Student: The target is the deazaflavin-dependent nitroreductase of Mycobacteriales: MSEFEATTGQHDITDYDDPDAPWNQAWDEDAGIAGWNDDVIKEFRENSGKVGGAYAGGDLILLTTTGAKSGKRHTTPLGPLYRGETMYVSSFVEDKYPDWWHNIKANPQVTVELRDKTYRATGRVLEGAEYDEFAAWVLAENPLLADFQSKIDRPMPLVVLTLDGEVGAAPAE

The starting design is a 79-residue minibinder: SKSVADIIREKMEKGELSMADLIMMMQKLAEAIAEGGDLNEVLKKYGFEPLSDEDLKEAKKVVKEFFKKYGIFLNLFDR

The predicted pose of the binder on its target:
């Protein structure tokens, strides 16, 4: 079995259970969640957006934002959510909004890597009546986010991502 | 003796810990691991008895396994 998997390329997908894998060592040595993100980003980019383990059947994106204060770019792997064809992201962070939320609010121009492509994108932090309408739909359709919202005093973040065009695509003639 | 995973499962079956509670607890535990914080202080807030040093090592593994299954999909990797 093991030689079959090695021969077929089955191991191109990261084996998160391997105790000798770098992210398992980094986790145990204080590299923590930040080191995990770097390894996921590497695997994503090396494998056309495929990351192994629990994500093998689903989409993942890399969201790159511009730091609101630093101006530096920050890349975070995220699981996208959908309302119909509308892509959005949220967060389960209890005590604060995530950095990418703040960054998008300050600079809506972002980059989304999805599968084997990179897109220019616009992030829209939902507010006011638009937030209320969208959040009502989310709470009705996503029991996990509804449960999360019931446990925090702050409105859960909802950011719509619109893919504006592929980076480096030739202009239409 | 009961494992940390068994205690979590039992609390969820009794309705004492929802999935959202679990997600929030796991995130706070991961932050404490990264910053050298007190895991038992986090666990106390979610109704756990203090864990021994041996059981805290198991708890760290449980946190890692949770993030492998759910972390990126649930947007838990960005502060």
């Amino acid at each position: 079995m093991s030689e079959f998997e090695a021969t077929t390329g089955q191991h191109d997908i990261t084996d998160y259970d391997d105790p000798d894998a770098p992210w398992n060592q980094a986790w145990d040595e204080d590299a923590g969640i930040a080191g995990w993100n770097d390894d996921v980003i590497k695997e994503f980019r090396e494998n056309s957006g495929k990351v192994g383990g629990a994500y093998a059947g689903g989409d993942l994106i890399l969201l790159t934002t511009t730091g609101a204060k630093s101006g530096k770019r920050h890349t975070t792997p995220l699981g996208p959510l959908y309302r119909g064809e509308t892509m959005y992201v949220s967060s389960f962070v209890e005590d604060k909004y995530p950095d990418w939320w703040h960054n998008i609010k300050a600079n809506p121009q972002v980059t989304v890597e999805l599968r084997d492509k990179t897109y220019r994108a616009t992030g829209r932090v939902l507010e006011g009546a638009e937030y209320d309408e969208f959040a009502a739909w989310v709470l009705a359709e996503n029991p996990l986010l509804a449960d999360f919202q019931s446990k925090i005093d702050r409105p859960m973040p909802l950011v719509v991502l619109t893919l504006d065009g592929e980076v480096g695509a030739a202009p239409a003639e | 003796s009961k494992s940390v995973a068994d205690i979590i499962r039992e609390k969820m079956e009794k309705g004492e810990l929802s999935m959202a509670d679990l997600i929030m607890m796991m995130q706070k535990l991961a932050e404490a691991i990264a910053e050298g914080g007190d895991l038992n202080e986090v666990l106390k807030k979610y109704g756990f008895e203090p864990l021994s040093d041996e059981d805290l090592k198991e708890a760290k593994k449980v946190v890692k396994e949770f993030f492998k299954k759910y972390g990126i999909f649930l947007n838990l990797f960005d502060r």

Where do they meet?

Tutor: Binder helices 2 and 4 and the tail lie across a site that includes target W36, Y55, the S90–K96 loop and helical L144, F148 and K151. All structures and outcomes here are computed, not measured. Each round compares a variant with the parent, the best design so far.

Student: What does L74K do in binder helix 4?

Tutor: It is predicted to be strongly deleterious. L74 rests against target F92, and with lysine no reliable binding mode emerges. A charge probably suits that aromatic surface poorly.

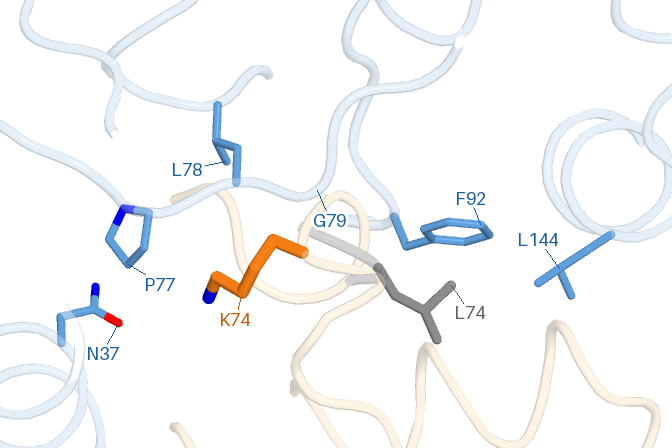
L74K on the parent's pose near target F92 and L144, with the old side chain gray, the new orange and target residues blue. Only one of the repeated predictions is pictured each time, with dashes for its possible hydrogen bonds; some don't hold up in repeat predictions, and the text doesn't count them.

Student: And D21S, I23N and K28Q in helix 2?

Tutor: A much weaker binder is expected, again without a dependable pose. The swaps remove D21's salt bridge to target K151, K28's to E94 and D95, and I23's nonpolar contact with F92 and L144. Their effects can't be separated.

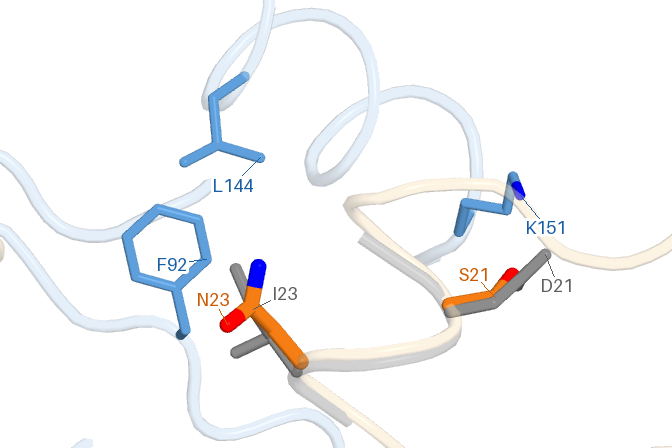
I23N and D21S on the parent's pose, with target F92, L144 and K151.

Student: K60G, in helix 4?

Tutor: It is predicted to be neutral, so the parent stays. Neither residue keeps contact with the target.

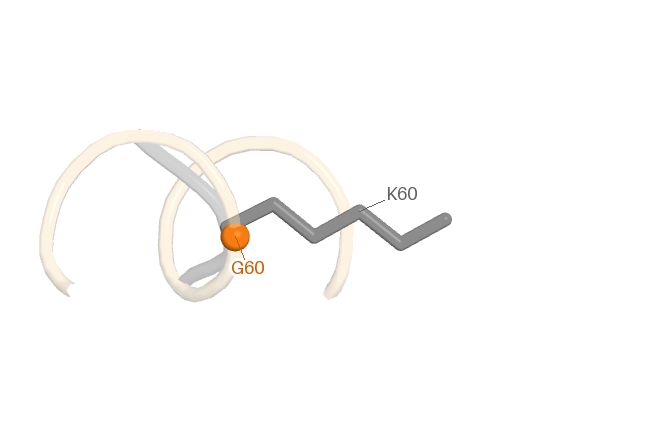
K60G, with no target residue close enough to draw.

Student: What about M24A in helix 2?

Tutor: The variant is far inferior by the score. Methionine lies against target E94, F148 and K151, whereas alanine only grazes E94, and binder A20 loses F148 too. The position seems to need bulk.

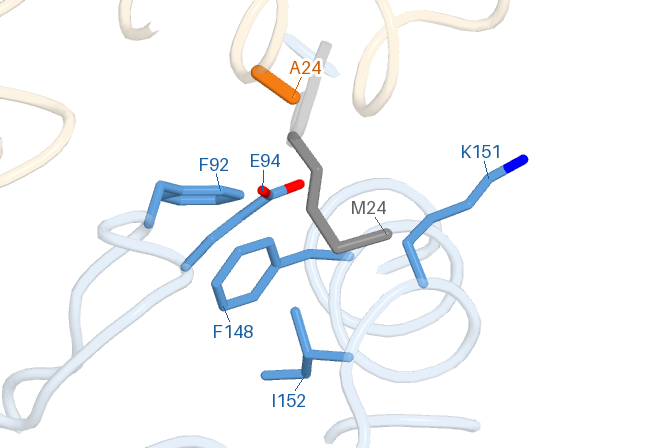
M24A with target E94, F148 and K151.

Student: E31R, further along that helix?

Tutor: It is predicted to be beneficial and joins the parent. Glutamate has no steady partner, but arginine forms salt bridges with target E94 and D95, plausibly complementing that acidic loop.

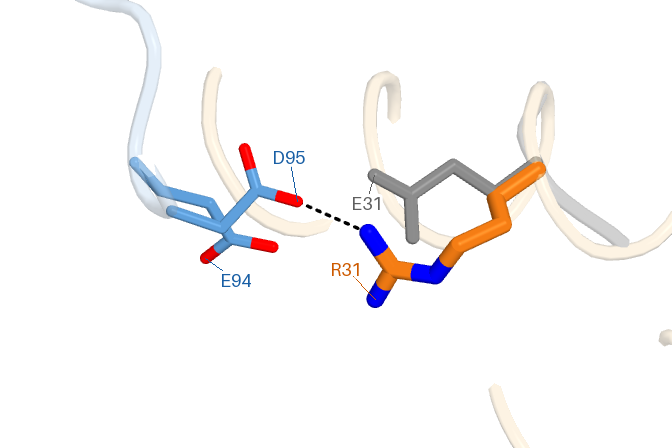
E31R with target E94 and D95.

Student: K69I, in helix 4?

Tutor: The score is about level, and the swap is dropped. Both side chains touch target A54.

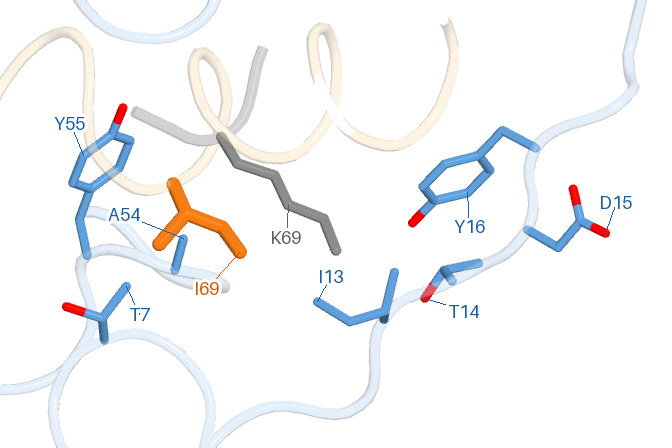
K69I with target Y16, A54 and Y55.

Student: M19E in helix 2, with E65S and F73K in helix 4?

Tutor: This is expected to be a stronger binder, and all three carry forward. Position 19 trades target L144 for hydrogen bonds to S2 and the F4 backbone. E65S removes a negative charge near target D17. K73 keeps target Y55, loses L60 and hydrogen-bonds to the T8 backbone. Any of these could contribute.

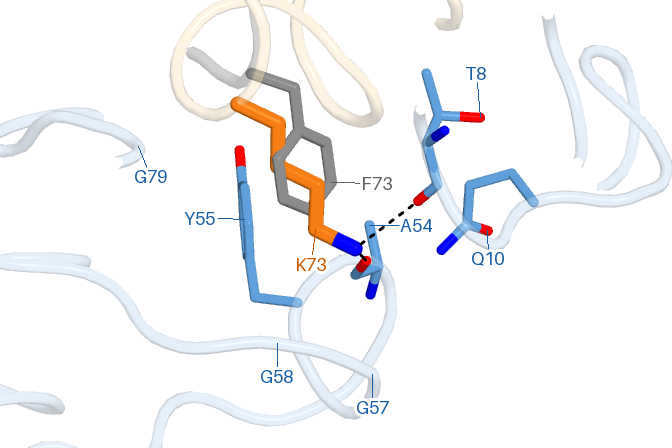
F73K with target T8 and Y55.

Student: E19I, Y70F in helix 4 and L76F in the tail?

Tutor: Together they are predicted to be strongly deleterious. I19 gives up those hydrogen bonds while touching target F4, T7 and L144. F70 loses target T8 and I13, and F76 still meets F92. Lost polar contacts may matter, but no swap is isolated.

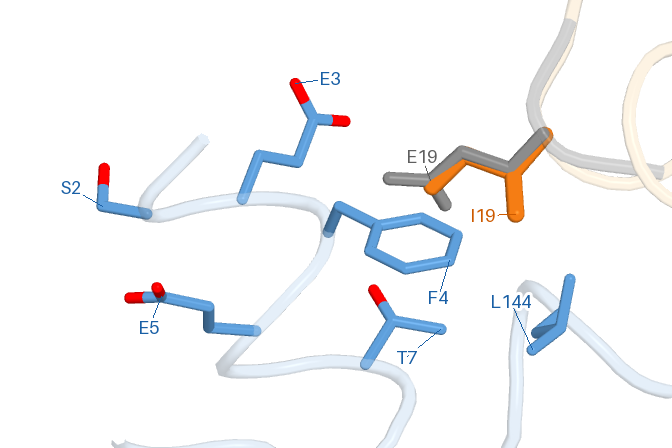
E19I with target S2, F4, T7 and L144.

Student: D53P, in helix 4?

Tutor: The prediction is neutral, with no lasting target contact before or after. The parent stays.

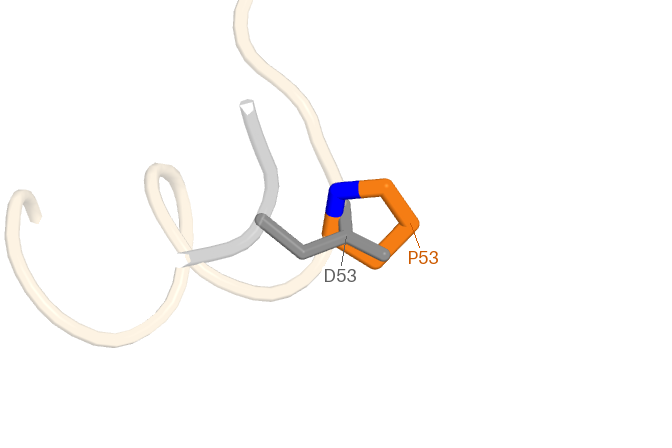
D53P, with no target residue within drawing range.

Student: And E49P, in the preceding loop?

Tutor: It too matches the parent by the score and isn't kept. Neither side chain engages the target.

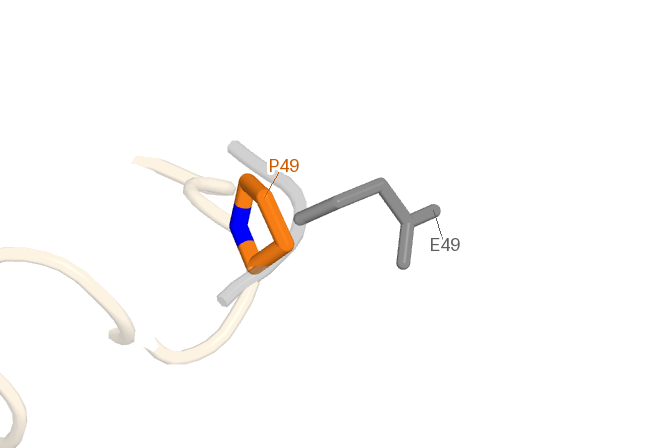
E49P, with no target residue near enough to show.

Student: What happens with L76G?

Tutor: Expect a much weaker binder. Leucine sits against target F92, while glycine only brushes F92 and V93, and binder R31 loses its bridge to E94. The leucine probably helps seat the binder on this loop.

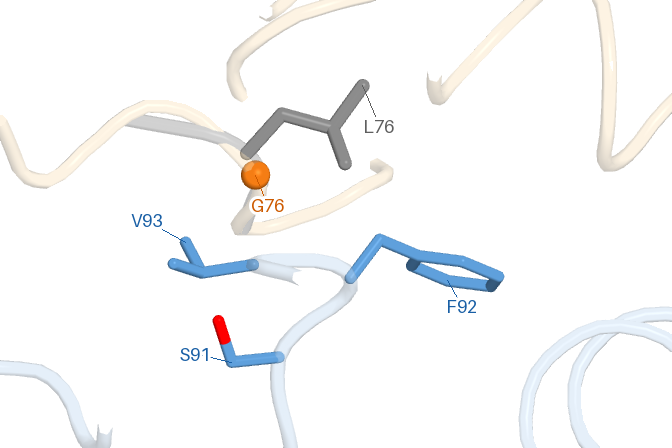
L76G with target S91, F92 and V93.

Student: I23V, in helix 2?

Tutor: It is inferior by the score. Valine keeps target F92 but loses L144, apparently too short to span both.

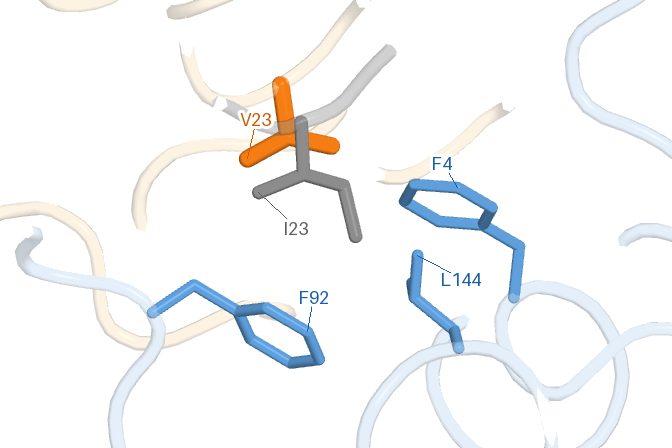
I23V with target F4, F92 and L144.

Student: N75S, in the tail?

Tutor: The swap is predicted to be neutral and is set aside. Serine loses asparagine's hydrogen bonds to the backbone of target G79 and S90, but keeps S91 and bonds to W100, which may compensate.

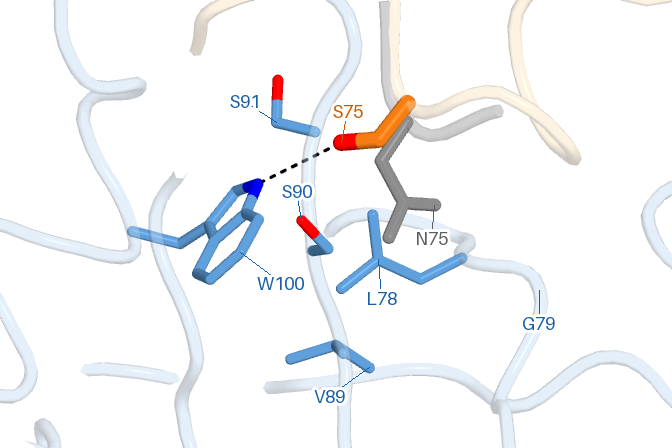
N75S with target G79, S90, S91 and W100.

Student: I8M in helix 1, with Q27L in helix 2 and L74F?

Tutor: The combination is expected to be a weaker binder. Position 8 has no steady contact either way. L27 loses glutamine's hydrogen bonds to the backbone of target F92 and E94, and binder R31's bridge to E94 goes too. F74 keeps target F92 and adds L144. The polar losses are a plausible but unproven cause.

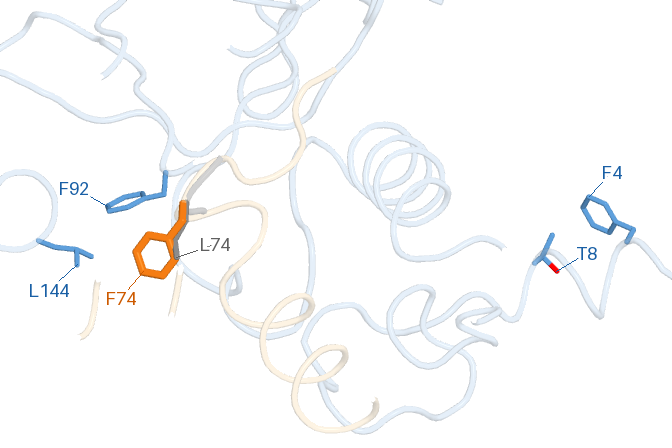
L74F with target F4, F92 and L144.

Student: How does I23R fare?

Tutor: By the score, it is far inferior. Arginine still reaches target F92 and L144, but the pose shifts, breaking binder L74's backbone bond to F92 and R31's bridge to E94. This nonpolar patch seems to accommodate a long, charged residue badly.

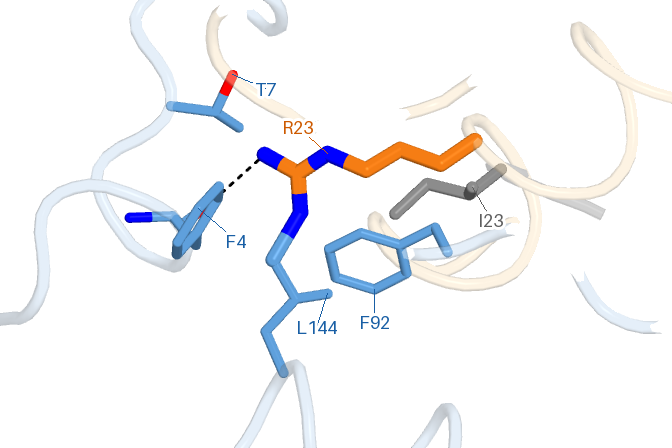
I23R with target F4, F92 and L144.

Student: And M24I?

Tutor: It is predicted to be beneficial and enters the parent. Isoleucine meets the same target E94, F148 and K151, so its partners don't explain the gain. Elsewhere, binder V62 and S65 pick up target Y16. A stiffer side chain with the bulk alanine lacks may fit better.

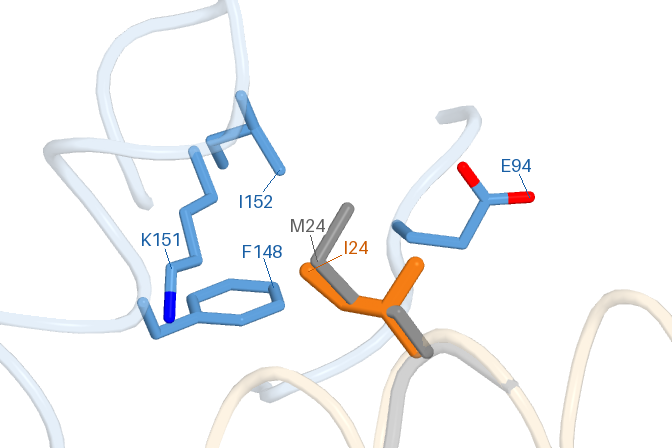
M24I with target E94, F148 and K151.

Student: K61Q, V62I and G71K, all in helix 4?

Tutor: They are neutral in the prediction and aren't kept. Position 61 has no steady partner, I62 loses target Y16, and K71 reaches I33 and W36 where glycine only skims Y55. Gains and losses may cancel.

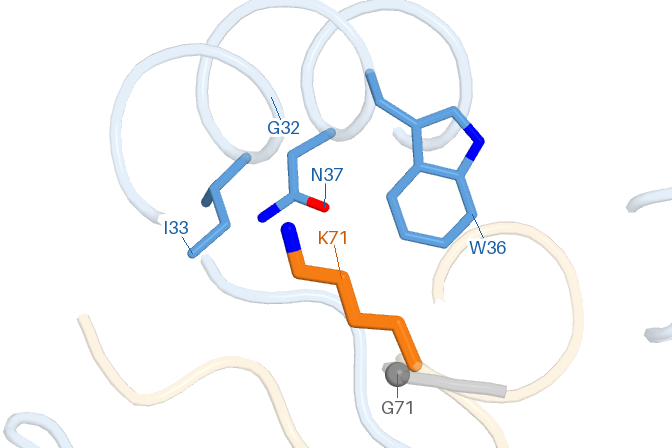
G71K with target I33 and W36.

Student: K28H, K69M and, at the tail's tip, R79N?

Tutor: The score hardly moves, so the parent stands. H28 replaces a salt bridge to target E94 with a hydrogen bond. M69 leaves target W23 for D20, P22, Q25 and A54, and N79 settles against T76. The contacts rearrange without evident gain.

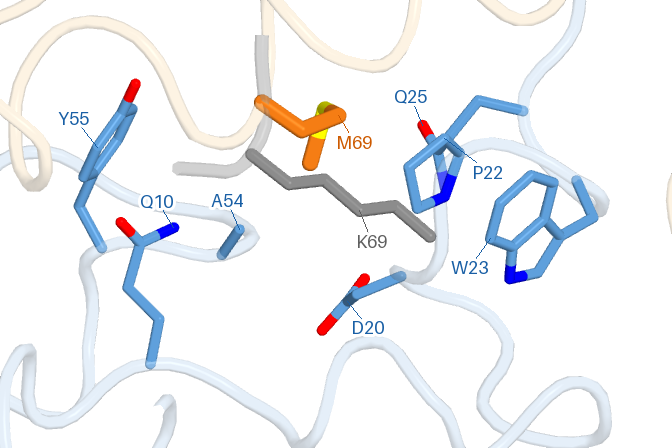
K69M with target Q10, P22, W23 and A54.

Student: Which design is best overall?

Tutor: The one carrying M19E, M24I, E31R, E65S and F73K, far superior to the start by the score: SKSVADIIREKMEKGELSEADLIIMMQKLARAIAEGGDLNEVLKKYGFEPLSDEDLKEAKKVVKSFFKKYGIKLNLFDR

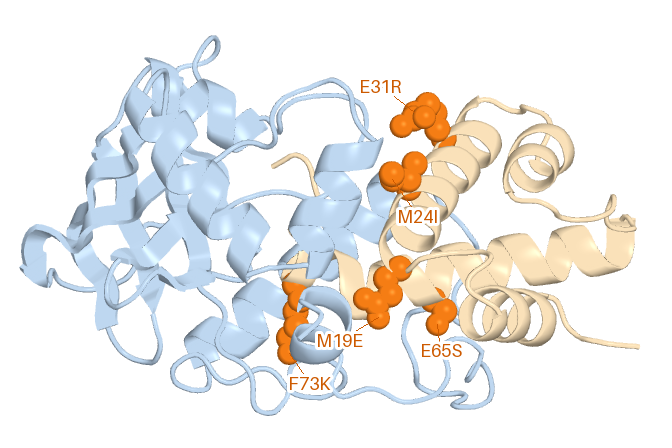
The final complex, target pale blue and binder pale orange, with side chains that differ from the start as orange spheres.

Student: So what does this target want?

Tutor: The predictions favor nonpolar side chains around target F92, L144 and F148: isoleucine at binder positions 23 and 24, and leucine at 74 and 76. They disfavor shrinking 23, 24 or 76, or putting a positive charge at 23 or 74.

Beside that core, they favor arginine at binder 31, facing target E94 and D95. Binder E19, S65 and K73 are supported only as a group. Keeping binder D21 against target K151, and Q27's hydrogen bonds to the target loop, looks prudent, though neither is changed alone. Binder 75 accepts asparagine or serine, while the swaps at 49, 53 and 60, which lack steady target contacts, make little predicted difference.